The binder covered a patch of strands, loops and helix on a DUF2442 domain-containing protein, where aromatic and aliphatic side chains lie among glutamates and arginines. Nothing was tested experimentally: all structures and effects on binding were computed.

Target sequence: MQIEVRIITRDYELGLRLFDTRRFPSRYPKAVPGEAVVSSQSLTENEESMEWTEIIDLVVDFDENCSVEMFANWLYGKLTVKPDDVYSLTIAGTTVEFDEAEIAHAVEEGLKR

Starting minibinder, 75 residues: GLEEILEELKRIVRESKGDKLKIFYLMRAYSIEASDKFYAIMDENPGKLSNEEIIEIAIELLEEAYEEGKLEELN

A model of the two together, with the target as the first chain:
Amino acid sequence: MQIEVRIITRDYELGLRLFDTRRFPSRYPKAVPGEAVVSSQSLTENEESMEWTEIIDLVVDFDENCSVEMFANWLYGKLTVKPDDVYSLTIAGTTVEFDEAEIAHAVEEGLKR
Amino acid sequence: GLEEILEELKRIVRESKGDKLKIFYLMRAYSIEASDKFYAIMDENPGKLSNEEIIEIAIELLEEAYEEGKLEELN
Repeated sequence: MQIEVRIITRDYELGLRLFDTRRFPSRYPKAVPGEAVVSSQSLTENEESMEWTEIIDLVVDFDENCSVEMFANWLYGKLTVKPDDVYSLTIAGTTVEFDEAEIAHAVEEGLKR
Repeated sequence: GLEEILEELKRIVRESKGDKLKIFYLMRAYSIEASDKFYAIMDENPGKLSNEEIIEIAIELLEEAYEEGKLEELN
């Protein structure tokens, strides 16, 4: 089951920090906490912004053994290193607050589809 | 060697069509300082630089990093 995650950010280190890498985006799947795999990473410029703004789009595969709570904890932790530089988080088409419980809830709701 | 890496990076930048995000992350893989300088220039000049200007700035910063011994091999 796949969940789409969109992050709008000026934090140019966020993509690198998500995957502990110097290469972003990657064309290869990346395992992440929660028994989940980021199967797609894309990076585009936010054309509507005059500032440095990145749109990070992830596709995340969850299997039957997944932990939504561990995934949400991990994602929240990565986003809150520079929270003022993360402008928007959208999970499964729903824009959420930067709150671990809201992230988990949005992922759970997306997985019910 | 590093000279060969520099020429390959310059080739990739010239082929980038001025995509500042692709250029930034390419530079970041080889020089933190060069990529930080590139970011600062882009951030200070939003919407003011042509694709050719973006390419030229990136190439100059990569050459500077090479001359200063600040290019790193990819890990």

In the starting design, Lys20, Leu21, Phe24, Tyr25 and Arg28 of the binder's second helix spanned a target surface that included Tyr12, Leu16, Arg22, Leu43, Glu45, Trp52 and Glu54. Tyr39 and Met42 of the third helix also rested on target Trp52. Each new design was made from the best design so far.

The first design combined Y39H and M42Y. Tyr39 had lain against target Tyr12 and Trp52, and Met42 against Trp52. Next to the starting design, the variant was predicted to bind better. His39 kept both aromatic partners, Tyr42 stayed on Trp52 and added a hydrogen bond to the backbone of target Met50, and binder Phe38 also came to touch Trp52. Tyrosine can pack and hydrogen-bond at once, which may explain the gain, although neither mutation was tested separately. Both were carried forward.

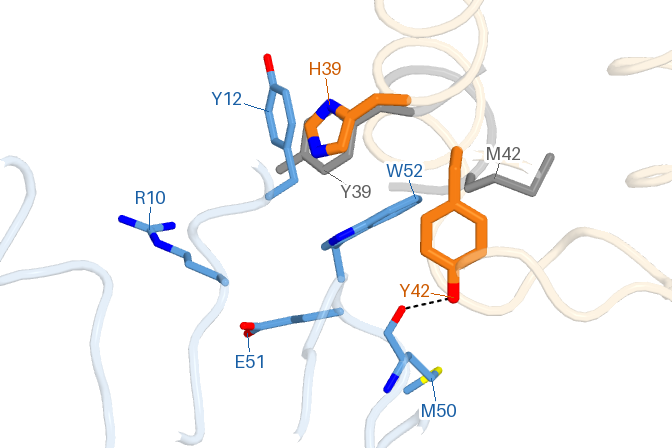
Y39H and M42Y near target Tyr12, Met50 and Trp52, with old side chains in gray, new ones in orange and target residues in blue. Here and below, any dashes link polar atoms that lie close in one sampled model; the text follows the consensus of the predictions, so the two can differ.

D36F and E73D changed a third-helix aspartate that grazed target Tyr12 and a loop glutamate with no persistent target contact. Predicted binding was severely impaired. The variant could not be placed reliably on the target, and the sparse original contacts did not explain why.

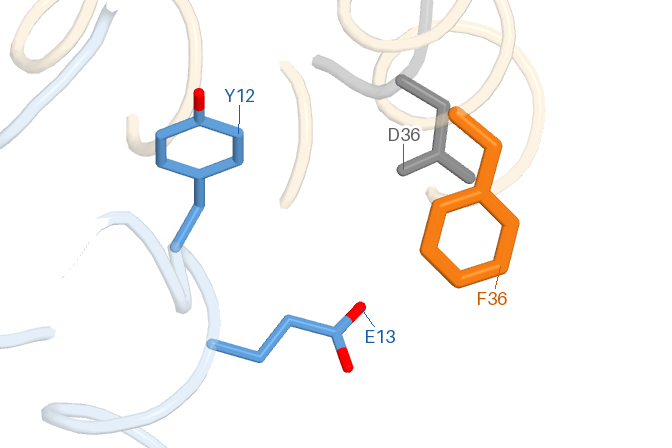
D36F beside target Tyr12 and Glu13.

R28Y, I32V, H39F and N75L were made together. Arg28 had formed a salt bridge with target Glu13, touched Leu16 and made a backbone hydrogen bond to Arg22. Ile32 had leaned on target Arg22, His39 had met Tyr12 and Trp52, and Asn75 had hydrogen-bonded to Arg23. As modelled, this variant seemed likely to bind far less tightly than the best design so far. No dependable complex emerged, possibly because several polar side chains were removed at once.

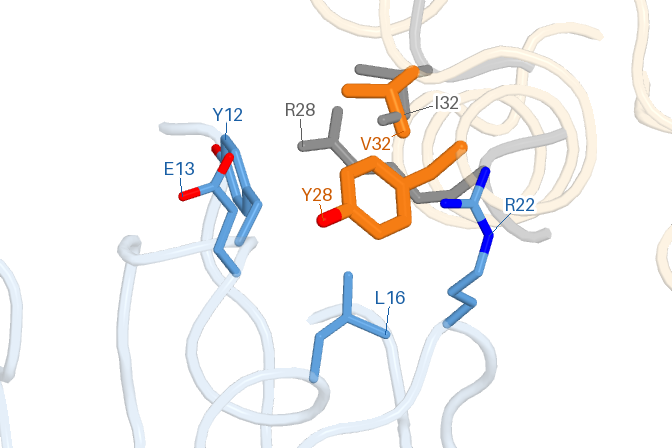
R28Y and I32V with target Glu13, Leu16 and Arg22.

F24N and L74R replaced a second-helix phenylalanine that contacted target Tyr12 and Trp52 and a loop leucine that rested on target Arg22. Computed affinity turned out much lower, and the binding mode was uncertain. Asparagine probably offered too little nonpolar surface to the two rings, and the new arginine may have been repelled by target Arg22.

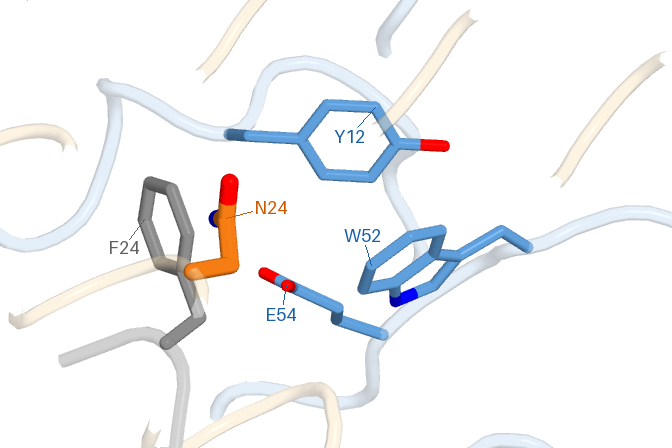
F24N with target Tyr12, Trp52 and Glu54.

The next design carried D19N, K20H, Y25F and F38H. Asp19 had sat near the like-charged target Glu45, with which Lys20 formed a salt bridge, and both Lys20 and Phe38 had touched target Trp52. Tyr25 had nestled among target Leu16, Phe24, Leu43 and Glu54, hydrogen-bonding to Glu54 and the Tyr12 backbone. Per the model, binding moved sharply downward from the best design so far, with no well-defined complex. Losing the lysine charge and tyrosine hydroxyl plausibly outweighed any relief of repulsion at binder position 19.

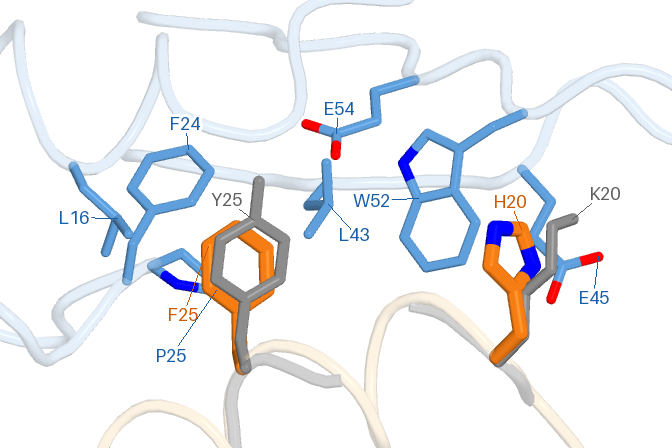
Y25F and K20H, laid onto the earlier design's pose, with target Leu16, Phe24, Leu43, Glu45, Trp52 and Glu54.

Y25L and I32D altered the same tyrosine and the isoleucine lying against target Arg22. Compared with the best design so far, the variant was predicted to bind far worse and found no convincing position. Leucine lacks tyrosine's reach and hydrogen bonding, and any attraction between the new aspartate and target Arg22 apparently did not rescue the pair.

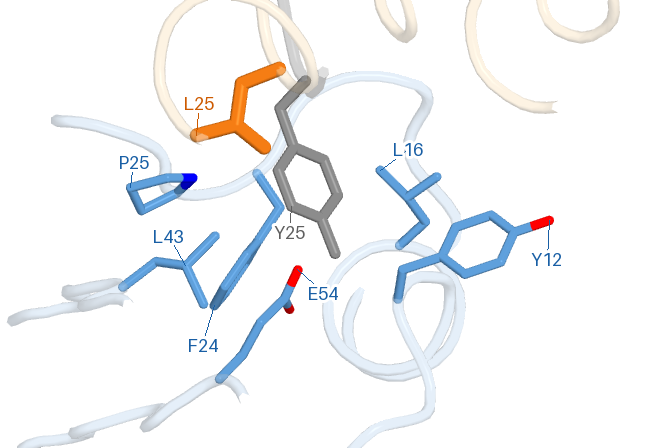
Y25L among target Tyr12, Leu16, Phe24, Leu43 and Glu54.

I32R and P46Y were combined with the reversions H39Y and Y42M. Ile32 had contacted target Arg22 and the loop residue Pro46 target Met50, while His39 and Tyr42 together held target Tyr12, Trp52 and the Met50 backbone. Binding was strongly impaired in the prediction. New contacts nevertheless formed: Arg32 paired with target Glu13, Tyr39 hydrogen-bonded to the backbone of target Arg10, and Tyr46 bonded to target Glu45 while covering Met50, Glu51 and Trp52. The hydrogen bonds of binder residues 42 and 28 to Met50 and Arg22 disappeared, as did the Phe38 contact with Trp52. These losses may have mattered, but the contacts did not clearly account for so large a decline.

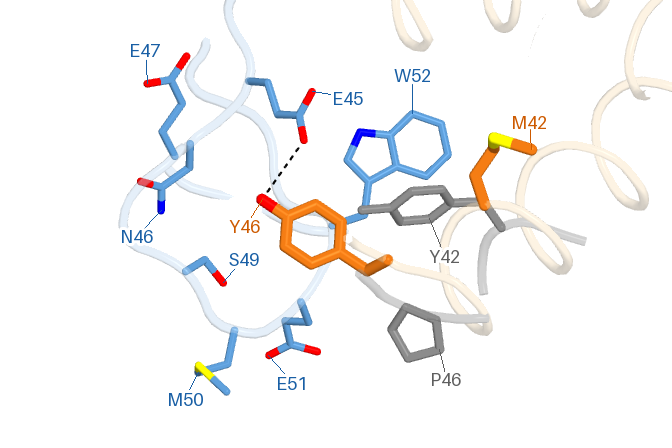
P46Y and Y42M with target Glu45, Met50, Glu51 and Trp52.

D36G and H39Y replaced the aspartate at the edge of target Tyr12 and the histidine on target Tyr12 and Trp52. Predicted affinity proved far lower, and no trustworthy arrangement was obtained. Glycine may have loosened the third helix, while the reversion undid part of the first design's change.

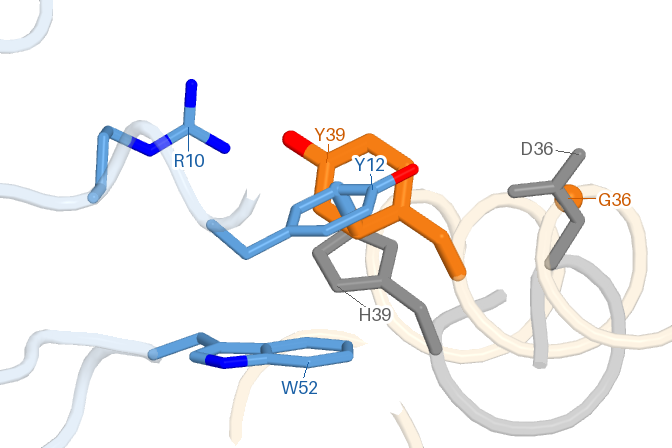
H39Y and D36G near target Arg10, Tyr12 and Trp52.

L21I, Y25W, I32M and L74A came next. Leu21 had lain across target Leu43, Thr44, Glu45, Trp52 and Glu54, Tyr25 had occupied the site by target Leu16 and Phe24, and Ile32 and Leu74 had both touched target Arg22. In the model, binding moved markedly upward from the best design so far. Trp25 met target Gly15, Leu16, Phe24 and Leu43 and hydrogen-bonded to Glu54, though not to the Tyr12 backbone. Met32 reached target Leu16 as well as Arg22, and Ile21 kept all its predecessor's partners except Thr44. Ala74 stayed on target Arg22 and gained a backbone hydrogen bond to Arg23, and Tyr42 now also packed against target Met50.

Binder Arg28 lost its contacts, including the salt bridge to target Glu13, so these appeared dispensable in this setting. The broad indole and flexible methionine probably covered the nonpolar patch around target Leu16 more fully, but the credit belonged to the set. All four mutations were carried forward.

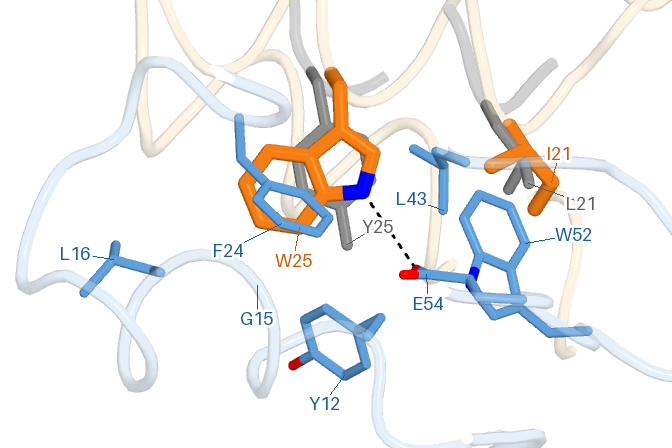
Y25W and L21I with target Gly15, Leu16, Phe24, Leu43, Trp52 and Glu54.

W25L and F38V exchanged the tryptophan on that patch and the phenylalanine on target Trp52 for aliphatic residues. Beside the best design so far, the variant was expected to bind much worse. Its placement was unresolved, consistent with smaller side chains leaving gaps in two parts of the interface.

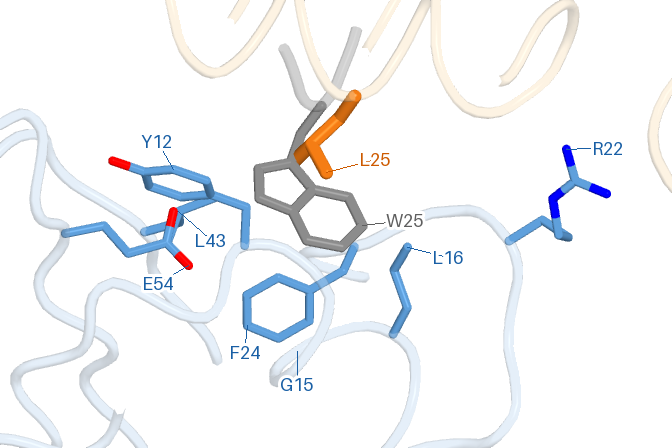
W25L with target Gly15, Leu16, Phe24, Leu43 and Glu54.

M32S and D36G both fell in the third helix, where Met32 had bridged target Leu16 and Arg22 and Asp36 had brushed target Tyr12. Modelled binding was greatly impaired, without a reliable complex. Serine was probably too short to replace the methionine's packing, and glycine may again have weakened the helix.

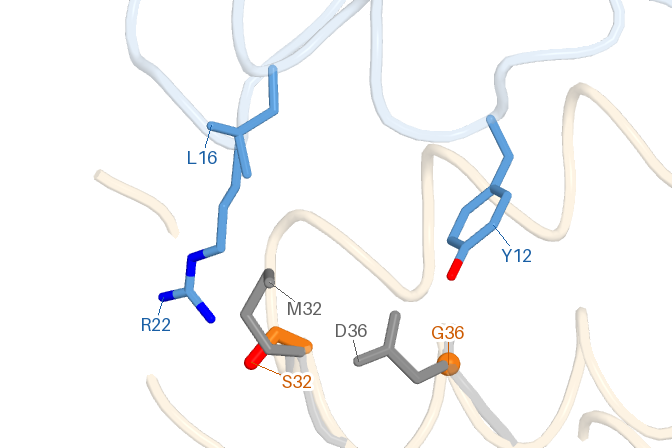
M32S and D36G, laid onto the earlier design's pose, with target Tyr12, Leu16 and Arg22.

I21Y and Y42L changed the isoleucine seated on target Leu43, Glu45, Trp52 and Glu54 and the tyrosine holding target Met50 and Trp52. By prediction, this variant might well bind far less tightly than the best design so far. No clear binding mode was found. A ring may have been too bulky at binder position 21, and a leucine side chain could not hydrogen-bond to the Met50 backbone.

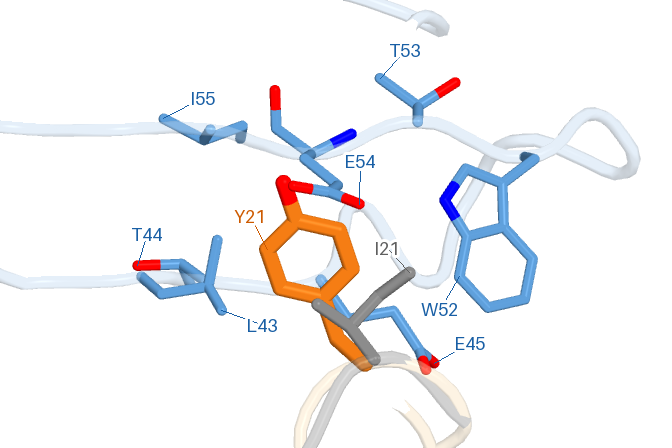
I21Y, laid onto the earlier design's pose, with target Leu43, Glu45, Trp52 and Glu54.

I21H and P46R replaced the same isoleucine and a loop proline that by then only skimmed target Met50. Computed affinity came out much lower, and the binder's position was ill defined. A polar ring may have fitted poorly in the isoleucine's place, and removing proline could have altered the loop.

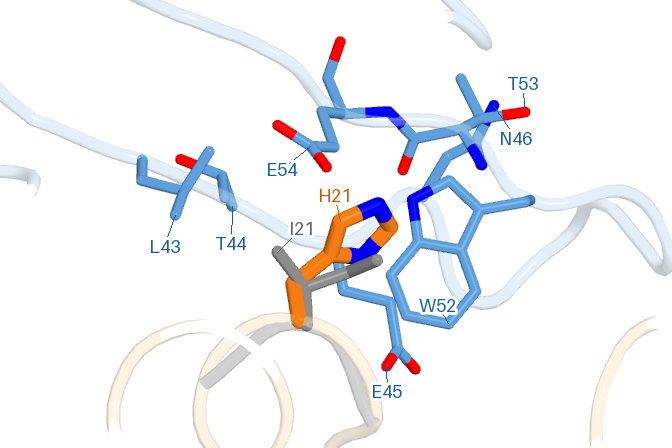
I21H, laid onto the earlier design's pose, with target Leu43, Glu45, Trp52 and Glu54.

K20E was paired with H39Y. Lys20 had engaged target Glu45 through a salt bridge and a backbone hydrogen bond while lying along Trp52, and His39 had touched target Tyr12 and Trp52. According to the model, binding fell steeply relative to the best design so far, and no credible complex formed. Placing a negative charge opposite target Glu45, already close to binder Asp19, was a likely contributor.

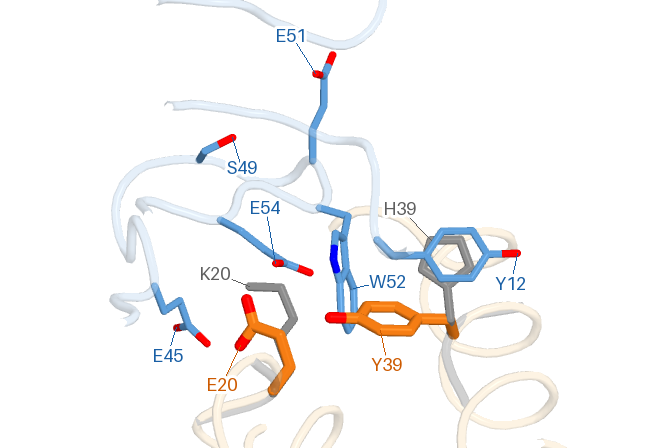
H39Y and K20E, laid onto the earlier design's pose, with target Tyr12, Glu45 and Trp52.

W25Y and M32W changed the two residues that shared target Leu16. Against the best design so far, the variant was predicted to bind far worse. Tyr25 recovered its earlier packing and both hydrogen bonds, and binder Arg28 regained its contacts, including the salt bridge. However, target Gly15 was no longer touched by residue 25, and Trp32 met only target Arg22. This suggested that the packing of Trp25 and Met32, as a pair, was worth more than the restored polar interactions.

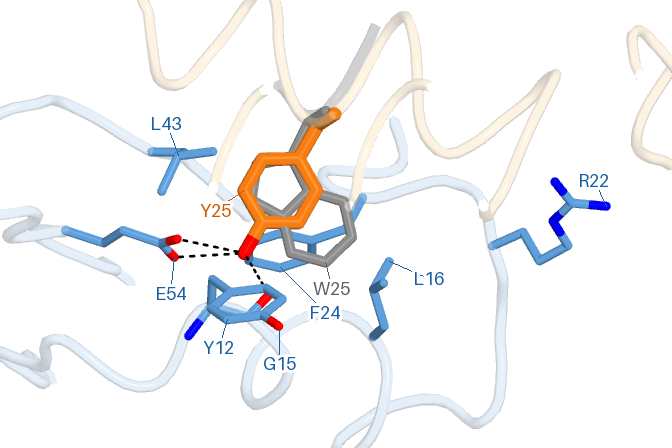
W25Y with target Tyr12, Gly15, Leu16, Phe24, Leu43 and Glu54.

I21L and E72Q altered the isoleucine on target Leu43, Glu45, Trp52 and Glu54 and a loop glutamate in marginal contact with target Arg22. Predicted binding was essentially preserved. Leu21 kept the same partners, Gln72 made a backbone hydrogen bond to target Arg22, and Trp25 gained contact with that arginine while losing its bond to target Glu54. Leucine and isoleucine thus seemed about equally suitable at binder position 21. With no clear gain, the mutations were not kept.

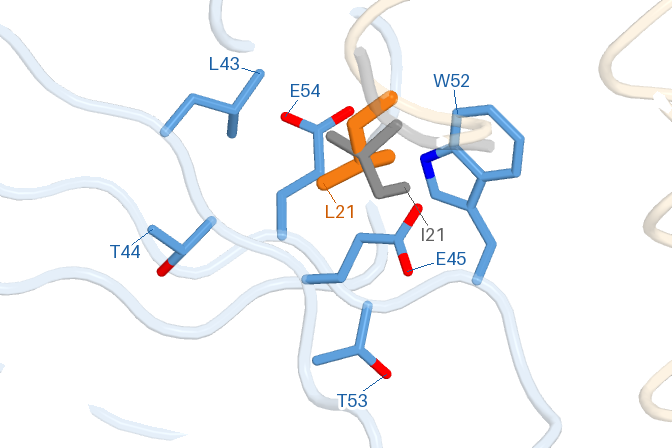
I21L with target Leu43, Glu45, Trp52 and Glu54.

K20H, H39Y, A74N and N75K involved the lysine paired with target Glu45, the histidine on target Tyr12 and Trp52, and the binder's C terminus. There, Ala74 had engaged target Arg22 and Arg23, and Asn75 had lightly touched target Thr21 and Arg23. Taken as a whole, the modelled variant appeared to bind much less tightly than the best design so far and had no settled orientation. A mostly neutral histidine probably could not sustain the salt bridge, and Lys75 may have been repelled by the target arginines.

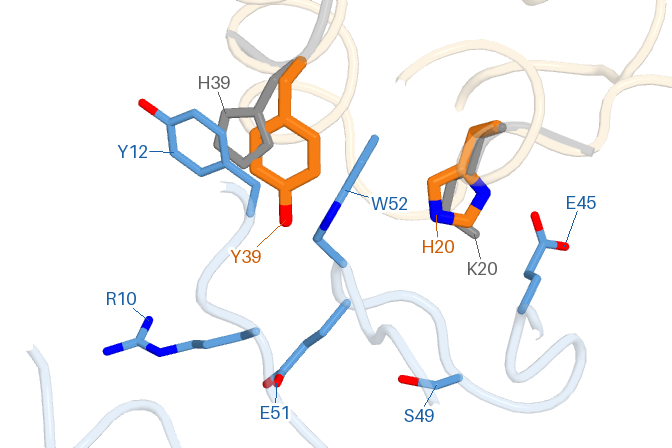
K20H and H39Y, laid onto the earlier design's pose, with target Tyr12, Glu45 and Trp52.

K20E and A29D replaced the lysine on target Glu45 and Trp52 and a second-helix alanine that just reached target Arg22. Predicted affinity turned out far lower, with no dependable placement. Repulsion from target Glu45 was again plausible, although aspartate is also a poor helix former and may have contributed.

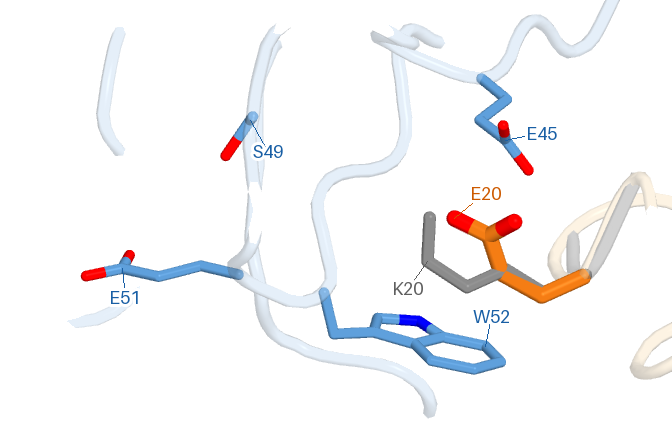
K20E, laid onto the earlier design's pose, with target Glu45, Glu51 and Trp52.

The best design overall carried L21I, Y25W, I32M, Y39H, M42Y and L74A. It was predicted to bind far better than the starting design, through a confidently modelled interface.

Final sequence: GLEEILEELKRIVRESKGDKIKIFWLMRAYSMEASDKFHAIYDENPGKLSNEEIIEIAIELLEEAYEEGKLEEAN

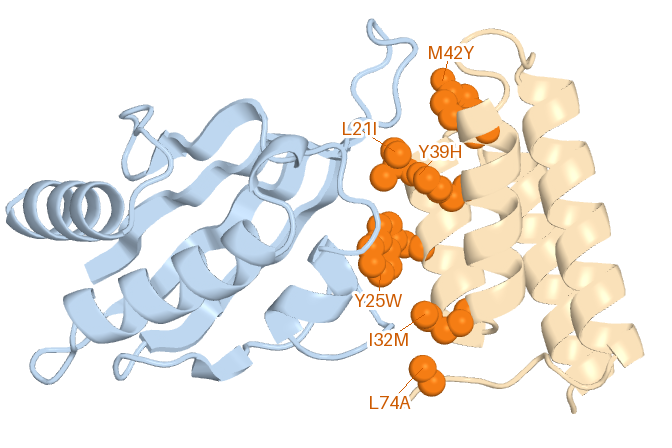
The whole final complex, with the target in pale blue, the binder in pale orange and side chains that differ from the start as orange spheres.

The predictions favored a binder that covered two nonpolar regions of this target. Around target Gly15, Leu16, Phe24 and Leu43, they preferred tryptophan at binder position 25, together with a long, flexible methionine at 32 reaching from Leu16 to Arg22. Around target Trp52, they favored isoleucine or leucine at binder position 21 and rings at 24, 38, 39 and 42, with Phe24 and His39 also meeting target Tyr12 and Tyr42 hydrogen-bonding to the Met50 backbone. At the edges, the preferred design held a lysine at 20 opposite target Glu45 and an alanine at 74 whose backbone bonded to target Arg23.

The disfavored designs had acidic or histidine substitutions at binder position 20, rings at 21, smaller nonaromatic residues in place of the interface aromatics, or glycine in the third helix. Because mutations always came in groups, these preferences for individual positions remained inferences. Overall, the predictions favored well-fitted packing over additional salt bridges and hydrogen bonds gained at its expense.